A tryptophan flanked by lysines and an arginine marks the binding site on this target, a restriction endonuclease from Bacillaceae. The binder is a 63-residue miniprotein that lays two helices across the site.

The target sequence, possibly one domain of the enzyme: MGTCELSEREEVEPTVHHLLPKEMGGTFGATANLCIPCHKQIHALYKNAEIAARLTTIPELKEDAQLFRFIKWIRKQPPTKLIKIKKSNDRKRKR

The starting binder: MSKEEARKKLIQLFTELLDAWEKGKVSNDDAYRIVVLIWEAFDSEDIERKADAVEDVLERLLQ

All structures, and all verdicts on whether binding rises, falls or holds, come from computation rather than experiment. Mutations are always in the binder, and each trial starts from the running best, initially the starting binder.

Trial 1 puts asparagine in place of Ile11, tyrosine in place of Asp29, and methionine in place of both Tyr32 and Trp39. On the target, Ile11 touches Leu45, Asp29 pairs with Lys81, Tyr32 meets Trp73 and Lys81, and Trp39 lies against Pro37, Lys40 and Phe70 while hydrogen-bonding to Gln41. Predicted binding is greatly reduced, and the variant is dropped. It has no reliable placement on the target. Lost nonpolar contact is a plausible cause, but no one mutation can be blamed.

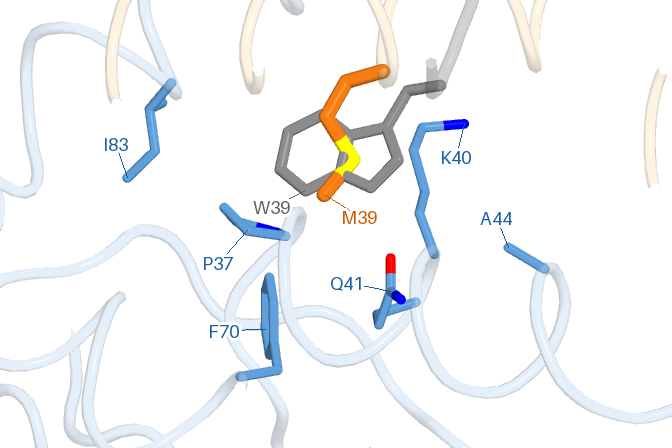
Methionine (new side chain, orange) in place of Trp39 (old, gray), with target residues including Pro37, Gln41 and Phe70 in blue. In every panel, a dashed line is a polar contact in that particular model; the text follows the consensus of the predictions, so the two can differ.

Trial 2 tries glutamine in place of Tyr32, a second-helix residue that rests on the target's Trp73 and Lys81 and hydrogen-bonds to that lysine's backbone. The variant is predicted to bind better and becomes the running best. Gln32 keeps both neighbors, adds the target's Leu82 and hydrogen-bonds to its Gln77, while binder Val36 reaches target Ile85 and Lys86. A slimmer polar side chain probably lets the helix settle closer.

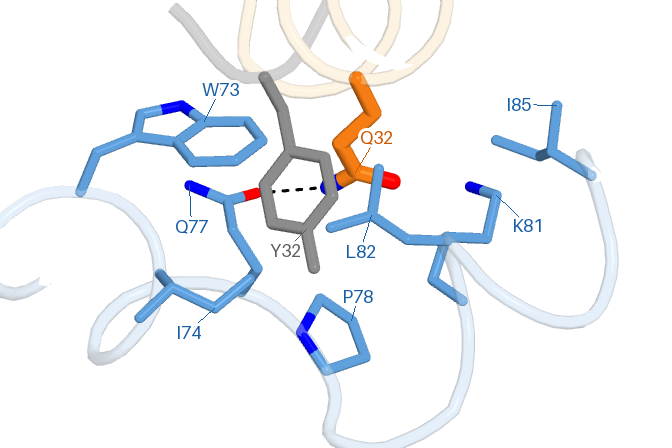
Glutamine in place of Tyr32, near target Trp73, Gln77, Lys81 and Leu82.

Trial 3 sets glutamate in place of Gln32, the hydrogen-bond partner of the target's Gln77. Predicted binding is essentially unchanged, so glutamine stays. Glu32 gives up Gln77 for a salt bridge to target Lys81 and a hydrogen bond to the backbone of target Leu82, apparently an even trade.

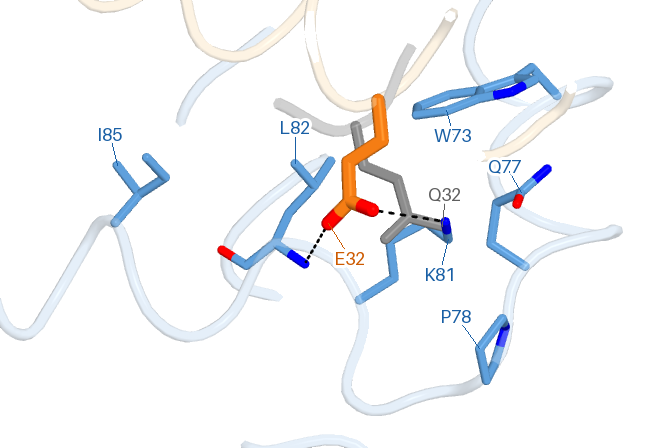
Glutamate in place of Gln32, near target Gln77, Lys81 and Leu82.

Trial 4 combines glutamate in place of Leu18, lysine in place of Glu22, phenylalanine in place of Asp29 and valine in place of Ala31. Leu18 and Ala31 touch the target's Trp73, while the two acids pair with its Arg69 and Lys81. By the model, this variant is far less likely to bind, and it is discarded. No dependable complex emerges. Removing two salt bridges and placing a charge against an aromatic ring could both contribute.

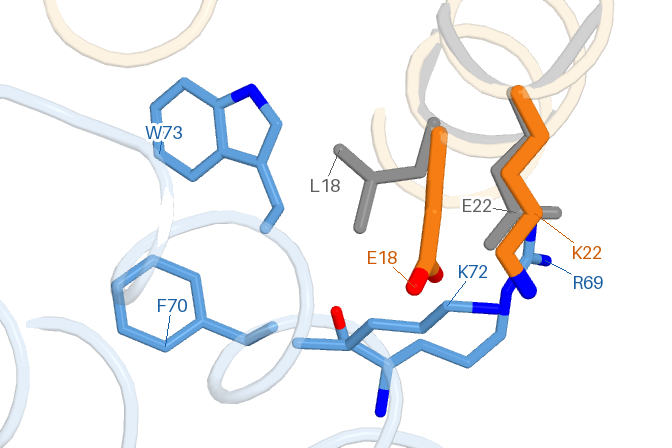
Glutamate in place of Leu18 and lysine in place of Glu22, overlaid on the earlier pose beside target Arg69, Phe70, Lys72 and Trp73.

Trial 5 tests tyrosine in place of Trp39, which contacts the target's Pro37, Lys40, Gln41, Phe70 and Leu82. The mutation is computed to be unfavorable, and tryptophan stays. Tyrosine still hydrogen-bonds to target Gln41 and picks up Ile85, but loses the other four partners. The broad indole ring seems to matter beyond its hydrogen bond.

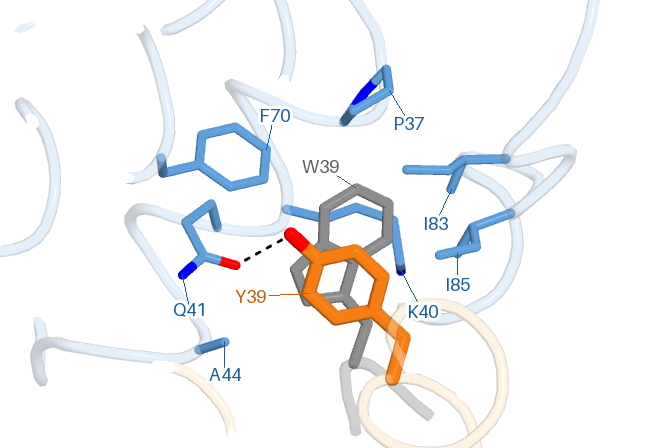
Tyrosine in place of Trp39, among target Pro37, Lys40, Gln41, Phe70 and Ile85.

Trial 6 uses aspartate in place of Glu22 and glutamate in place of Asp43, which form salt bridges to the target's Arg69 and Lys40, respectively. Predicted binding is improved, and both mutations are carried forward. Asp22 switches to target Lys72, Glu43 retains Lys40, and binder Asn28 gains a hydrogen bond to target Trp73, although binder Asp29 loses its salt bridge. Charge is conserved, so the gain may come from altered reach at either position.

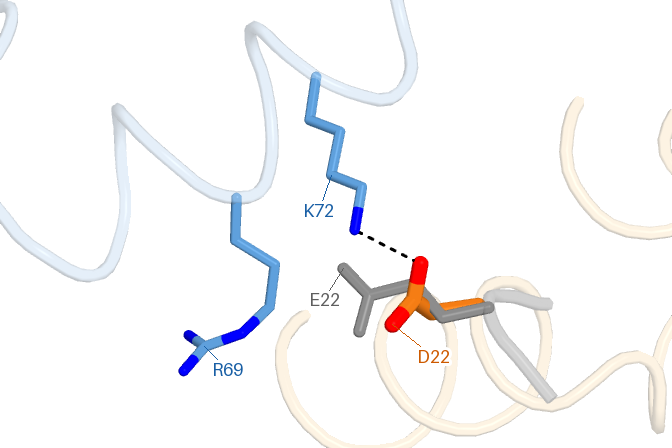
Aspartate in place of Glu22, with target Arg69 and Lys72.

Trial 7 introduces valine in place of Trp21, tryptophan in place of Arg33, and methionine in place of both Gln32 and Trp39. On the target, Trp21 leans on Trp73 and Lys76, Arg33 grazes Ile85, and Gln32 and Trp39 hydrogen-bond to Gln77 and Gln41. The set is predicted to be very harmful and is not kept. Its bound arrangement is uncertain, but giving up two large interface rings is a likely cost.

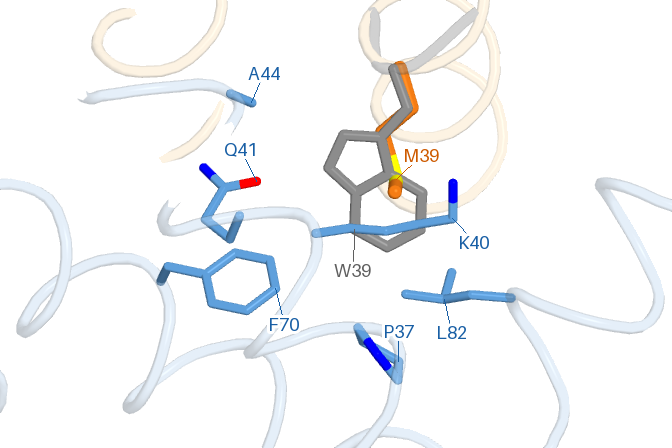
Methionine in place of Trp39, overlaid on the earlier pose near target Pro37, Gln41, Phe70 and Leu82.

Trial 8 has methionine in place of Ile11, asparagine in place of Asp19, lysine in place of Gln32 and histidine in place of Phe42. The original residues contact the target's Leu45, Arg69, Gln77 and Ala44, respectively. The variant is predicted to bind far worse, leaving the running best as it is. No trustworthy placement is found. Removing an acid and adding a lysine may suit this positively charged surface poorly.

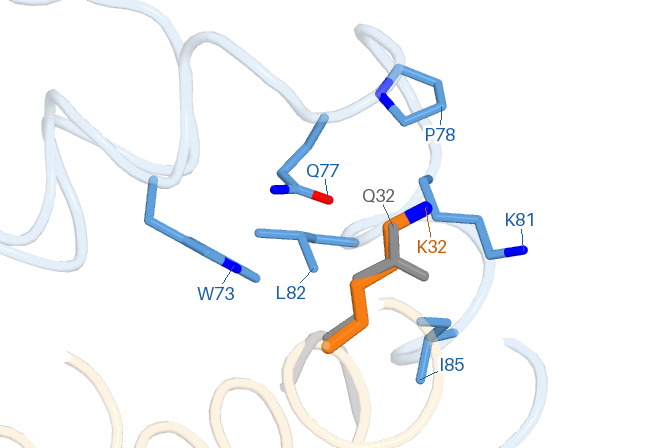
Lysine in place of Gln32, overlaid on the earlier pose near target Trp73, Gln77 and Lys81.

Trial 9 pairs glutamine in place of Arg7 with alanine in place of Val35. Arg7 hydrogen-bonds to the target backbone at Ala44 and Leu45 and lies along Lys47, while Val35 touches target Trp73. Predicted binding is sharply reduced, and neither mutation is retained. Gln7 makes no lasting contact, Ala35 still meets Trp73, and binder Glu4 loses its salt bridge to target Lys47. Glutamine may lack arginine's reach, though the smaller alanine could share the blame.

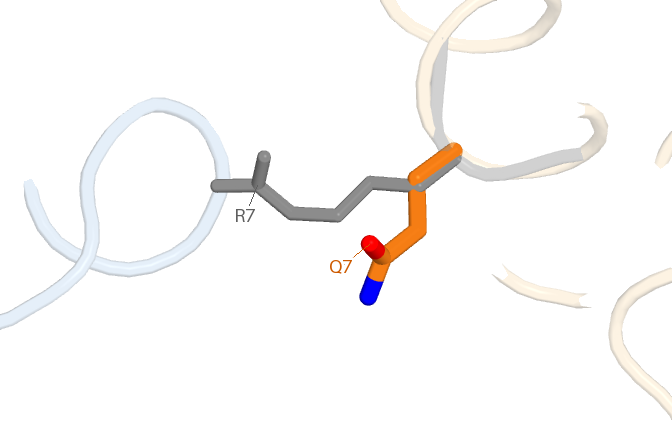
Glutamine in place of Arg7, with the old binder overlaid on the new pose and no target residue close enough to draw.

Trial 10 puts histidine in place of Asp22, the partner of target Lys72, and leucine in place of Gln32, the partner of target Gln77. The pair is computed to be strongly unfavorable and is dropped. The model settles on no convincing complex, perhaps because a salt bridge and a hydrogen bond are removed together.

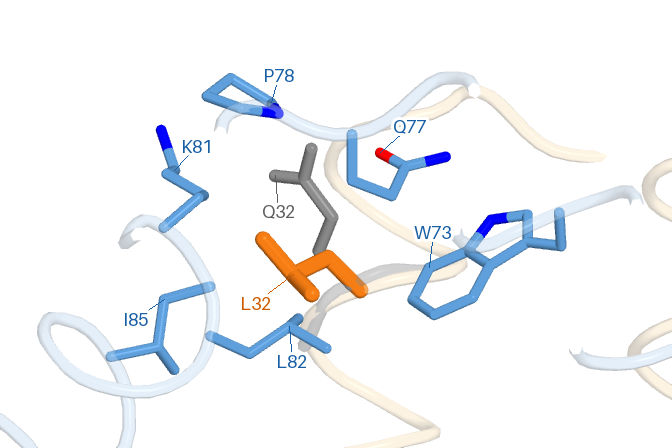
Leucine in place of Gln32, overlaid on the earlier pose near target Trp73, Gln77 and Leu82.

Trial 11 tries methionine in place of Phe14, a first-helix residue resting on the target's Gln41. The mutation is predicted to be helpful and joins the running best. Met14 only brushes Gln41, and binder Arg7 and Asn28 lose hydrogen bonds to target Ala44 and Trp73. The contacts do not explain the gain.

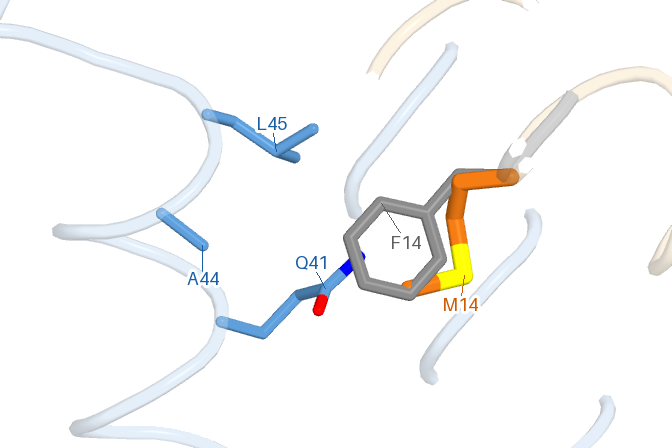
Methionine in place of Phe14, with target Gln41, Ala44 and Leu45.

Trial 12 tests tyrosine in place of Asp22, which forms a salt bridge with the target's Lys72. By the model, the variant is less likely to bind, so aspartate remains. The ring lies against Lys72 but cannot balance its charge, and binder Val36 loses target Leu82 and Lys86. Contact alone appears to be a poor substitute for the ion pair.

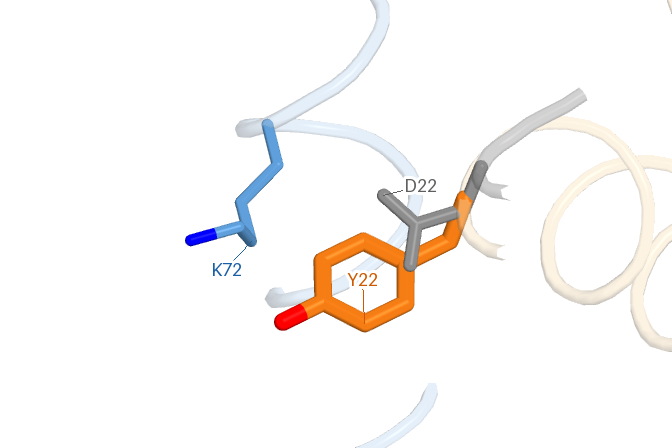
Tyrosine in place of Asp22, beside target Lys72.

Trial 13 sets glutamine in place of Leu18, which nestles among the target's Arg69, Phe70 and Trp73. Predicted binding is greatly reduced, and leucine stays. Gln18 retains only Trp73, and binder Thr15 loses its hydrogen bond to target Gln66. Burying an amide without a hydrogen-bond partner is costly, which probably explains its poor fit on this aromatic patch.

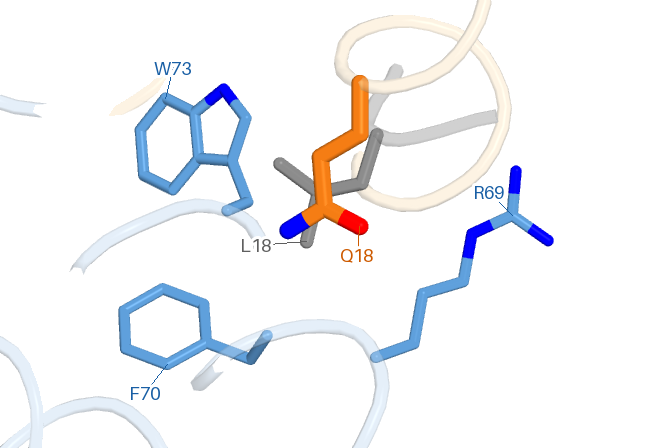
Glutamine in place of Leu18, with target Arg69, Phe70 and Trp73.

Trial 14 combines tyrosine in place of both Glu4 and Phe42, lysine in place of Arg7 and isoleucine in place of Leu18. On the target, Glu4 pairs with Lys47, Arg7 holds the Leu45 backbone, Leu18 covers the aromatic patch and Phe42 touches Ala44. The variant is predicted to bind much worse and is set aside. Ile18 and Tyr42 keep the same partners, but Tyr4 and Lys7 have no stable ones, and binder Glu40 loses its salt bridge to target Arg93. As in trial 9, release of the start of the first helix is a possible cause.

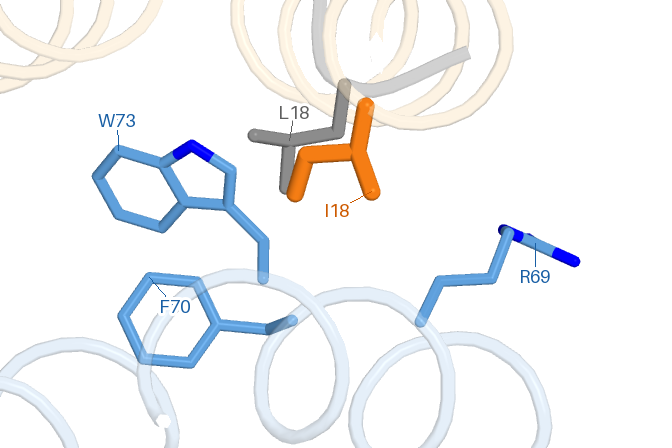
Isoleucine in place of Leu18, with target Arg69, Phe70 and Trp73.

Trial 15 brings methionine in place of Thr15, aspartate in place of Asn28, serine in place of Ala31 and phenylalanine in place of Leu37. Thr15 and Asn28 hydrogen-bond to the target's Gln66 and Gln77, Ala31 touches its Trp73, and Leu37 has no regular partner. The combination is computed to be favorable and becomes the running best. Met15 lies along target Gln66 and Arg69, with a backbone hydrogen bond to the latter, and Ser31 hydrogen-bonds to Trp73. Asp28 only skims the target, and Phe37 stays clear. The new contacts at positions 15 and 31 are plausible contributors, but neither mutation is tested alone.

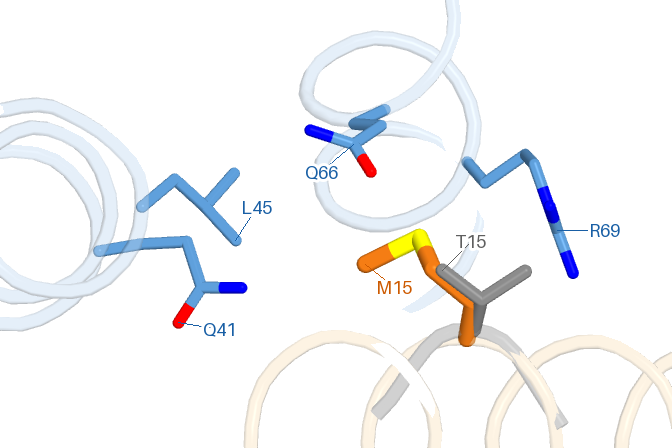
Methionine in place of Thr15, with target Gln41, Leu45, Gln66 and Arg69.

Trial 16 tries methionine in place of Ile11, which sits against the target's Leu45. The mutation is predicted to be harmful, and isoleucine is retained. Met11 makes only glancing contact with target Leu45, Tyr46 and Gln66, suggesting that a compact, branched side chain fits more snugly than a flexible one.

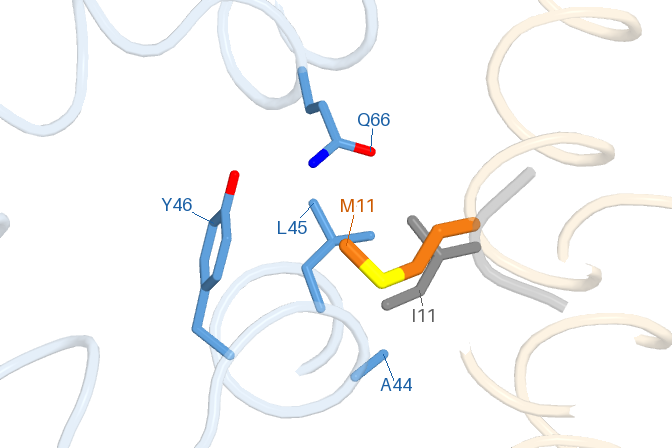
Methionine in place of Ile11, with target Ala44, Leu45, Tyr46 and Gln66.

Trial 17 puts methionine in place of Ile34, which has no persistent contact with the target. Predicted binding is about the same, so the running best stands. Met34 also stays off the target, consistent with a position that contributes little to the interface.

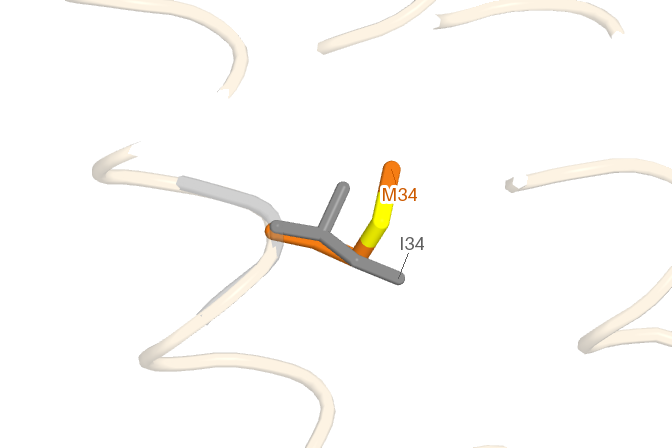
Methionine in place of Ile34, with no target residue close enough to draw.

The best design overall comes from trial 15 and is predicted to bind far better than the start. Its new residues are Met14, Met15, Asp22, Asp28, Ser31, Gln32, Phe37 and Glu43.

Its sequence: MSKEEARKKLIQLMMELLDAWDKGKVSDDDSQRIVVFIWEAFESEDIERKADAVEDVLERLLQ

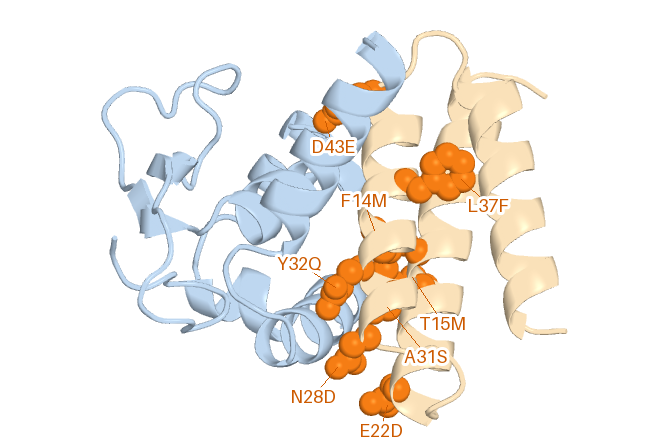
The final complex, with the target in pale blue, the binder in pale orange and side chains that differ from the start as orange spheres.

The predictions favor a binder that surrounds the target's Trp73 with nonpolar Leu18, Trp21 and Val35, with room for a small hydrogen-bonding serine at 31. Binder position 39 does best with tryptophan, which spans target Pro37, Lys40, Phe70 and Leu82. Position 11 favors isoleucine against target Leu45, and position 32 favors glutamine or glutamate over tyrosine.

Around this core, the favored design matches the target's positive charges with acids: binder Glu4, Asp22, Asp29, Glu40 and Glu43 pair with target Lys47, Lys72, Lys81, Arg93 and Lys40, respectively. Binder Arg7 holds the target's Leu45 backbone and pairs with its Glu50. The single mutations argue against a polar residue at 18, a smaller ring at 39, tyrosine at 22 and methionine at 11. With less certainty, because the evidence comes from combined mutations, the predictions also discourage replacing Arg7 or putting methionine, leucine or lysine at 32.